Side-chain swaps in a minibinder against a Saprospirales DinB family protein

The binder covers a mostly helical surface of a DinB family protein from Saprospirales, where two stretches far apart in sequence form a patch of leucines accompanied by glutamines and lysines. The structures and binding effects described here are all computed predictions, and none is an experimental measurement.

Target sequence: MDCKEGTVNITRQINQLLKLVHPHAYSMPLKIFDGSTLGQHFRHIFDFYDCLLRGTSEGMVDYASRKRNEQMEKDPRYAEQAFQQVEHACHNLREGQPLMVRADFSSFLKDDRPLVGSTVGRELMFAYDHAVHHLALVKIGLKEALPEARADDHLGVAPSTLKHRNGTIHNTPKPKN

Starting binder, 65 residues: SMEGSSPEEIAAIAAALKELGFSAEEIAGVLRYLAERYSGNPVLASRIRAEADRVQREGERERRQ

Backbone model:
């Protein structure tokens, strides 16, 4: 299997999941996450791919040099666009290209950050495994957030009609507390 | 947002949930909730409900095996 194909597949899966998450639920602190959010997990996935893509042009990747863009955590539409750019850029990568990785063995030695040899393909595998880890947490978070998103339907609160592109009736779903 | 989604795109959303390990029953429930959220767009809501029905039928066939 081509590592680029794995990246394309997982970014497409992520973008389908992002379509179903309301912006409020995306940034909602969840008990199962000790106050973290779905958006933070998607941002973690993106940050590793972003570090890799930036590093390929420089010949060196530093995953500790993450941008931590707050829009990635707050806006699922922004996140969709960001993952589309990862998918697009992935097509231009050459898996055999040599790449140095700035290691982070910082448990006891804060200055111990040696450069380790790798390839773009090997680092795509690493970013993919990292993404799979966070998606397992996303599944858990969705199970908590989805029942919470529907809790007030159980209490008789009627959902509002949504806006539509064909010049149709415009309504906004009522937020739930 | 699911506005403007084709039946194929709705099926892709269901597939993404299945790949995460949601059961057919859970996926159908999510889709029916989303259809209600988009009830002001009857064409879209009908497409989402059709996919929910398809997922539920597929899950029932799998349980028989």

The binder meets this surface with its N-terminal loop, its first two helices and the loop between them. Each step makes one or two swaps in the current lead, the best design so far, and these carry forward only if the variant becomes the lead. Both chains have an L17 and an L20, so target residues are labelled as such throughout.

1. F22T is predicted to bind more weakly than the starting design. From the loop between the helices, F22 rests against target K139, L142 and K143, whereas the threonine variant cannot be placed reliably. A small polar side chain probably cannot cover the leucine and the hydrocarbon stems of the lysines as the ring does.

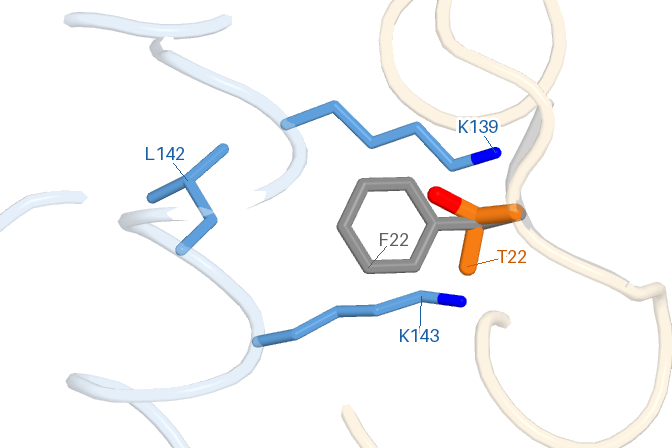
F22T laid onto the earlier design's pose, with the old side chain gray, the new one orange and target K139, L142 and K143 blue. Here and below, any dashes link polar atoms that lie close in one sampled model; the text counts only contacts that most of the models share.

2. With V30I, predicted affinity is much higher, and the variant becomes the current lead. Valine in helix 2 only grazes target L146, while isoleucine settles against it. The extra methylene likely closes a gap between two nonpolar surfaces.

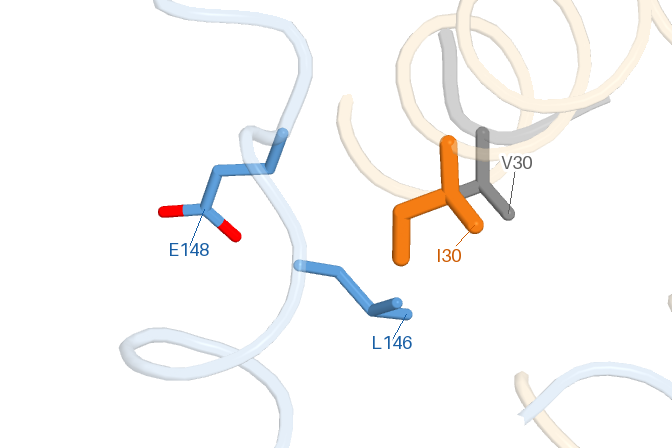
V30I beside target L146 and E148.

3. S1Q is predicted to bind much more weakly. The N-terminal residue keeps its backbone-to-backbone hydrogen bond with target K19 and adds contact with target R77, while binder I30 and Y33 pick up target A149 and E148, respectively. These added contacts do not explain the loss.

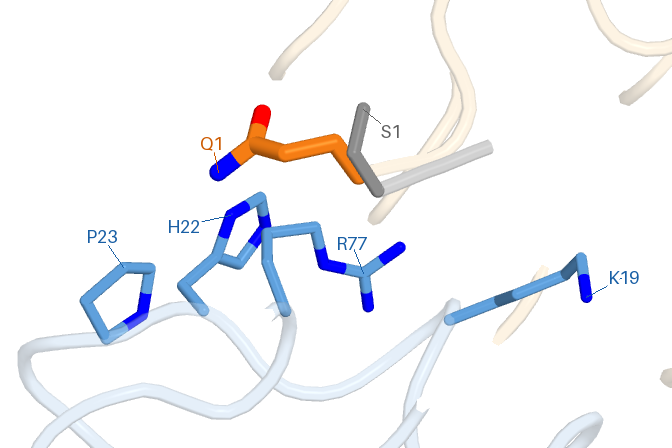
S1Q with target K19, H22, P23 and R77.

4. E25Y+R37L gives a much lower predicted affinity. Both positions are in helix 2, where E25 has no lasting target contact and R37 just brushes target H22. The variant has no dependable binding pose. Two charges give way to more hydrophobic groups, but their separate effects cannot be read from this pair.

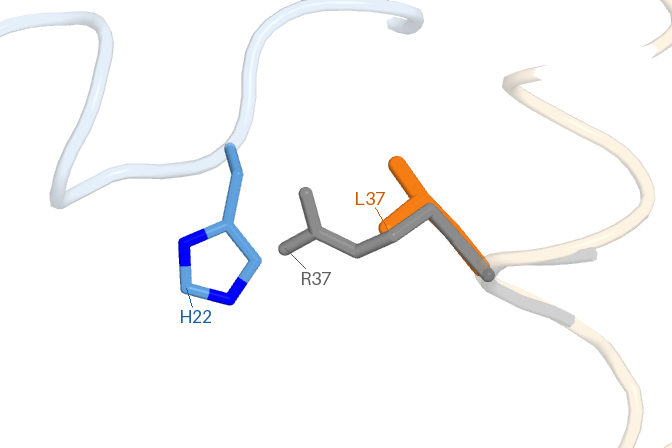
R37L laid onto the earlier design's pose, near target H22.

5. L20W+E36I is predicted to bind far more weakly. Binder L20, in helix 1, nestles among target L17, L135 and K139, while E36 in helix 2 has no regular partner. No convincing pose emerges after the swaps. Tryptophan may be too bulky for the leucine's space, though E36I could also contribute.

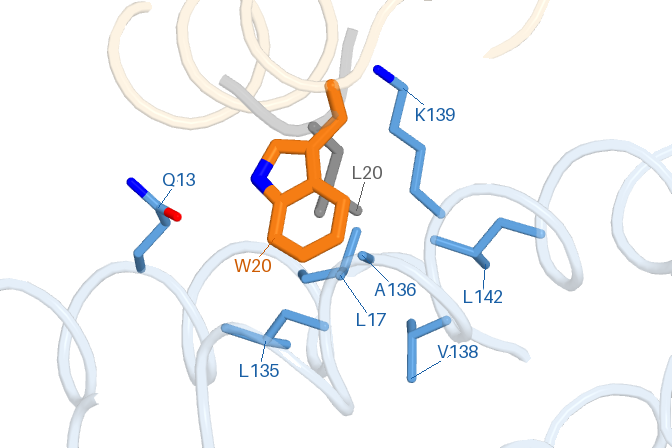
L20W among target Q13, L17, L135, K139 and L142.

6. For R37M, predicted affinity is far lower. Arginine's light touch on target H22 disappears, the binder shifts, and its I13 loses contact with target K19. Both variants that put a nonpolar residue here fare poorly, so the charge may matter more than the slight contact suggests.

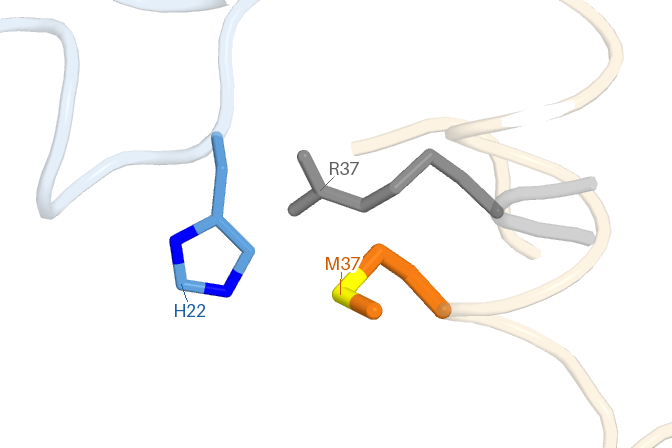
R37M near target H22.

7. G21E is predicted to bind much more weakly. The backbone of this loop residue still hydrogen-bonds to target K139, and that of binder L20 now does too, so the contacts offer no explanation. One possibility is that the turn needs backbone angles that glycine adopts more easily than other residues.

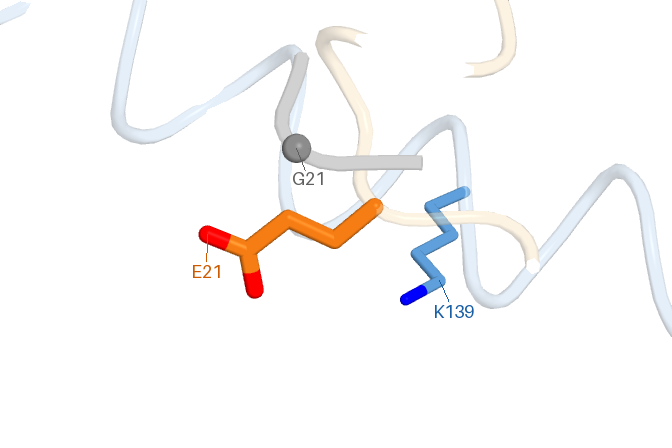
G21E next to target K139.

8. Predicted affinity is much lower for G21V+F22K. In the current lead, G21 hydrogen-bonds to target K139 and F22 covers target K139, L142 and K143, but the variant's placement is uncertain. Valine may strain the turn, and the new lysine may repel the target's two. Either would fit the earlier single swaps at these positions.

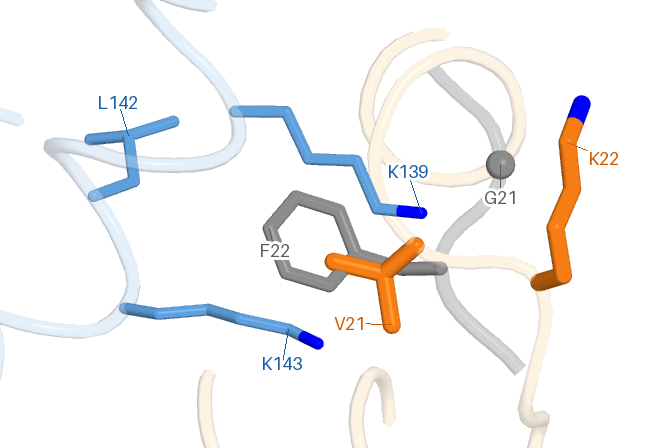
G21V+F22K laid onto the earlier design's pose, with target K139, L142 and K143.

9. L20Q is predicted to bind far more weakly. Leucine's fit against target L17, L135 and K139 gives way to a complex that cannot be modelled with confidence. Glutamine is of similar size, which points to its polar amide as a poor match for this greasy spot.

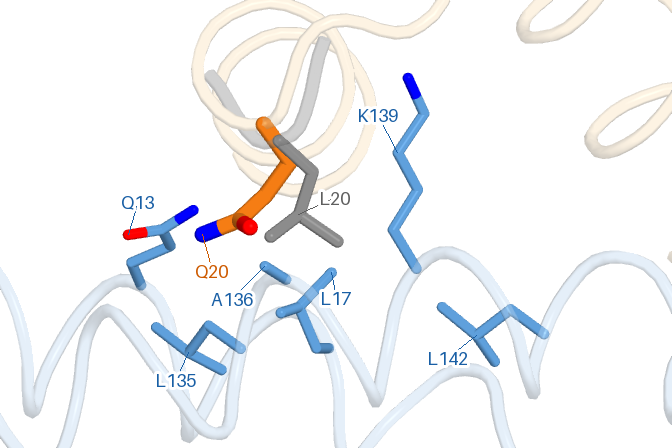
L20Q laid onto the earlier design's pose, among target Q13, L17, L135, K139 and L142.

10. L34Q+E36P is predicted to bind more tightly, and both helix 2 swaps join V30I in the current lead. Where L34 hardly reaches target L20, Q34 lies against it and hydrogen-bonds to its backbone. The pose shifts, and binder I30 also meets that leucine. P36, like E36, makes no steady target contact. The new hydrogen bond is a plausible cause, but proline could also help by reshaping the helix.

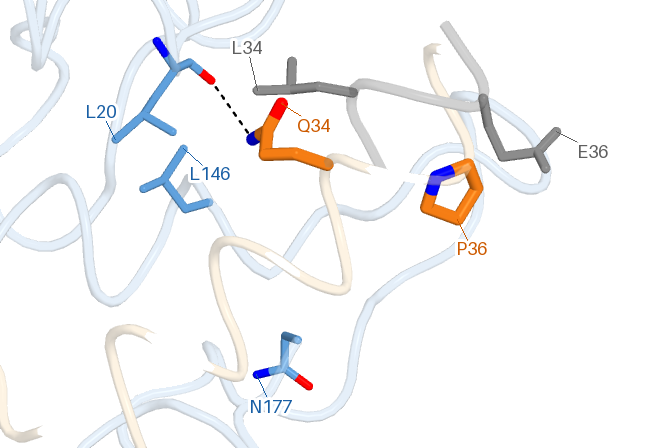
L34Q+E36P with target L20, L146 and N177.

11. With L20E+R37H, predicted affinity is much lower. The binder takes a different pose, in which E20 forms a salt bridge with target K143 in place of leucine's contacts with target L17, L135 and K139. Position 37, without a steady partner in the current lead, now hydrogen-bonds to target H44, H130 and H134 and touches target F48. Losing the leucine likely outweighs these additions, as L20Q suggests, although R37H may share the cost.

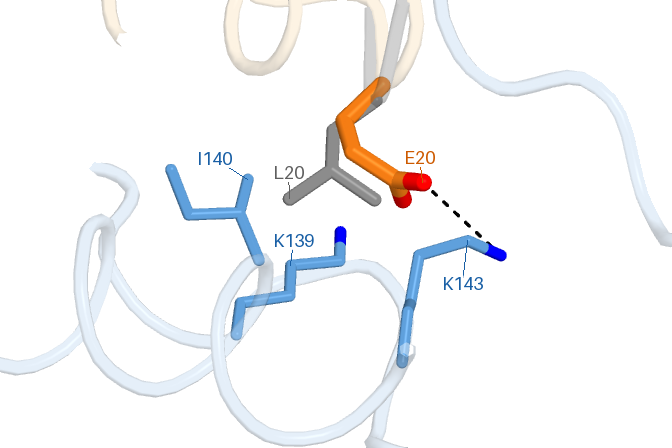
L20E with the old binder laid onto the new pose, near target K139, I140 and K143.

12. E19D+Y33M leaves predicted affinity about the same, so the current lead stays. In helix 1, the shorter aspartate almost loses the contact that E19 makes with target Q13. In helix 2, methionine leans on target E148 where tyrosine leans on target A149. Either both changes are minor or they offset each other.

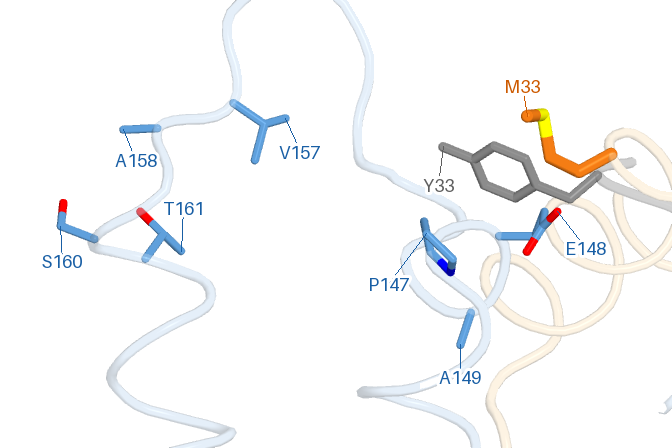
Y33M with nearby target residues, including P147, E148 and A149.

13. M2Y is predicted to bind much more weakly. Methionine in the N-terminal loop skims target K19 and L20, whereas tyrosine presses on target L20 and the binder moves. Making room for the ring may disturb the fit elsewhere.

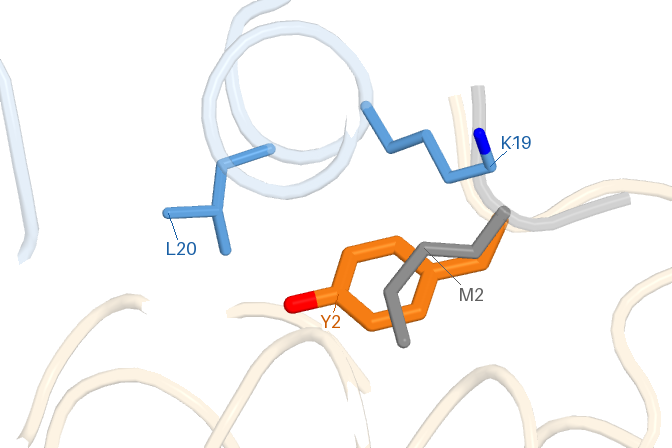
M2Y beside target K19 and L20.

14. M2R also has a far lower predicted affinity. Arginine keeps neither of methionine's light contacts, the pose shifts, and binder S1 loses its backbone hydrogen bond with target K19. Repulsion from that lysine may push the N-terminus away.

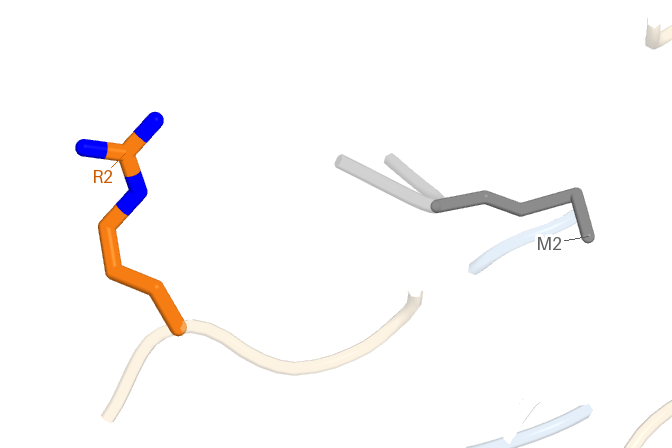
M2R with the old binder laid onto the new pose and no target residue close enough to draw.

15. A16T is predicted to bind more tightly and becomes the current lead. Alanine in helix 1 touches target Q13, Q16 and L17, with a backbone hydrogen bond to the first. Threonine still sits against target Q13 and L17 but hydrogen-bonds to target Q16. As the pose adjusts, binder E19 hydrogen-bonds to target Q13, and binder E26 and R37 reach target A149 and H22, respectively. Binder A12, L17 and L20 lose their respective contacts with target Q16, L17 and L135. With both a hydroxyl and a methyl, threonine seems suited to this border between glutamines and leucine.

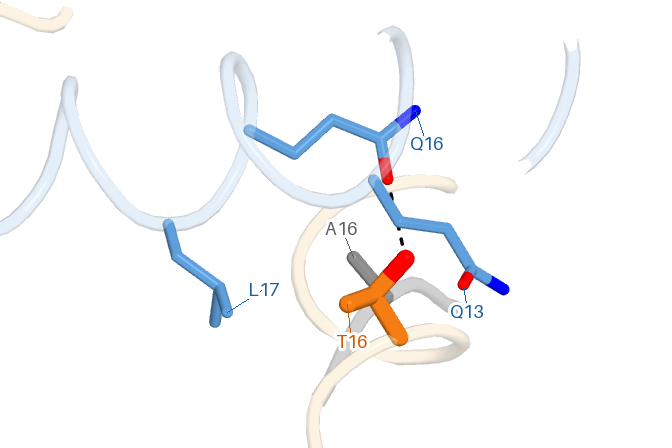
A16T with target Q13, Q16 and L17.

16. Y33R makes little difference to predicted affinity and is not kept. Tyrosine lies against target E148 in the current lead, while arginine only grazes target P147 and forms no salt bridge with the glutamate. The ring's contact apparently contributes little.

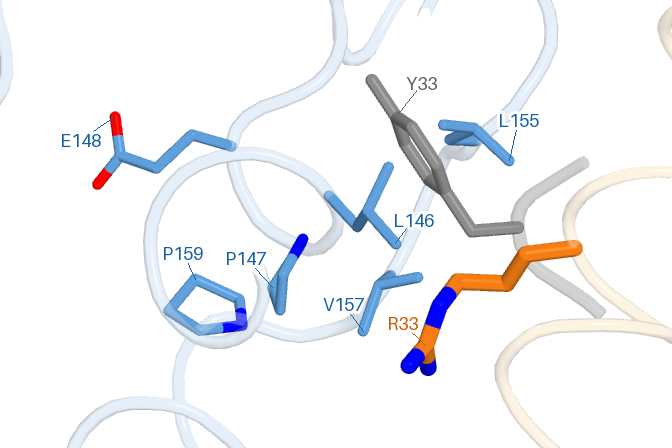
Y33R with nearby target residues, including L146, P147 and E148.

17. Y33H is predicted to bind about as tightly as the current lead, which keeps its tyrosine. The smaller ring preserves the contact with target E148, consistent with a tolerant position.

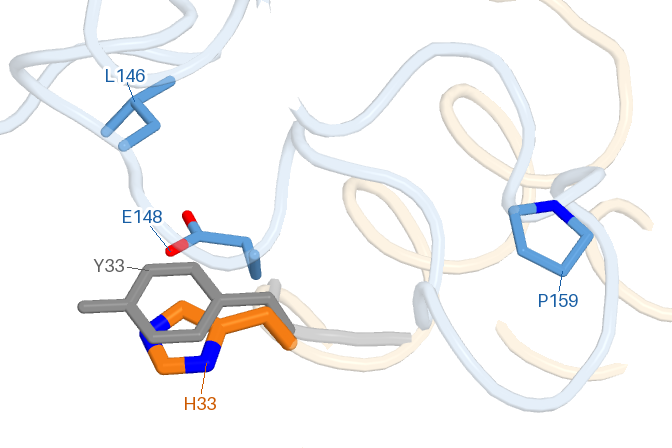
Y33H with target L146, E148 and P159.

The best design overall is A16T+V30I+L34Q+E36P, which has a confidently modelled interface and is predicted to bind much more tightly than the start.

Final sequence: SMEGSSPEEIAAIAATLKELGFSAEEIAGILRYQAPRYSGNPVLASRIRAEADRVQREGERERRQ

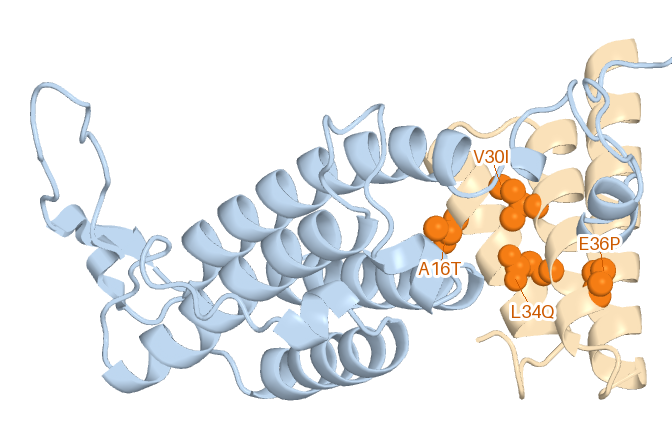
The whole final complex, with the target pale blue, the binder pale orange and the side chains that differ from the start as orange spheres.

The predictions favor hydrophobic side chains over this target's leucines: binder L20 against target L17, F22 across target L142 and the neighboring lysines, and I30 against target L20 and A149. Around them, they favor polar groups that both pack and hydrogen-bond, namely T16 at target Q16 and Q34 at target L20, the latter tested only together with P36. The salt bridge from binder E26 to target K143 is present in the starting and final designs, though no swap tests it.

The predictions also favor keeping S1 and M2 near target K19, glycine at 21 and arginine at 37, while position 33 accepts varied side chains. They argue against polar or charged replacements at binder positions 20 and 22, and against larger residues at the N-terminus, even when a swap adds contacts.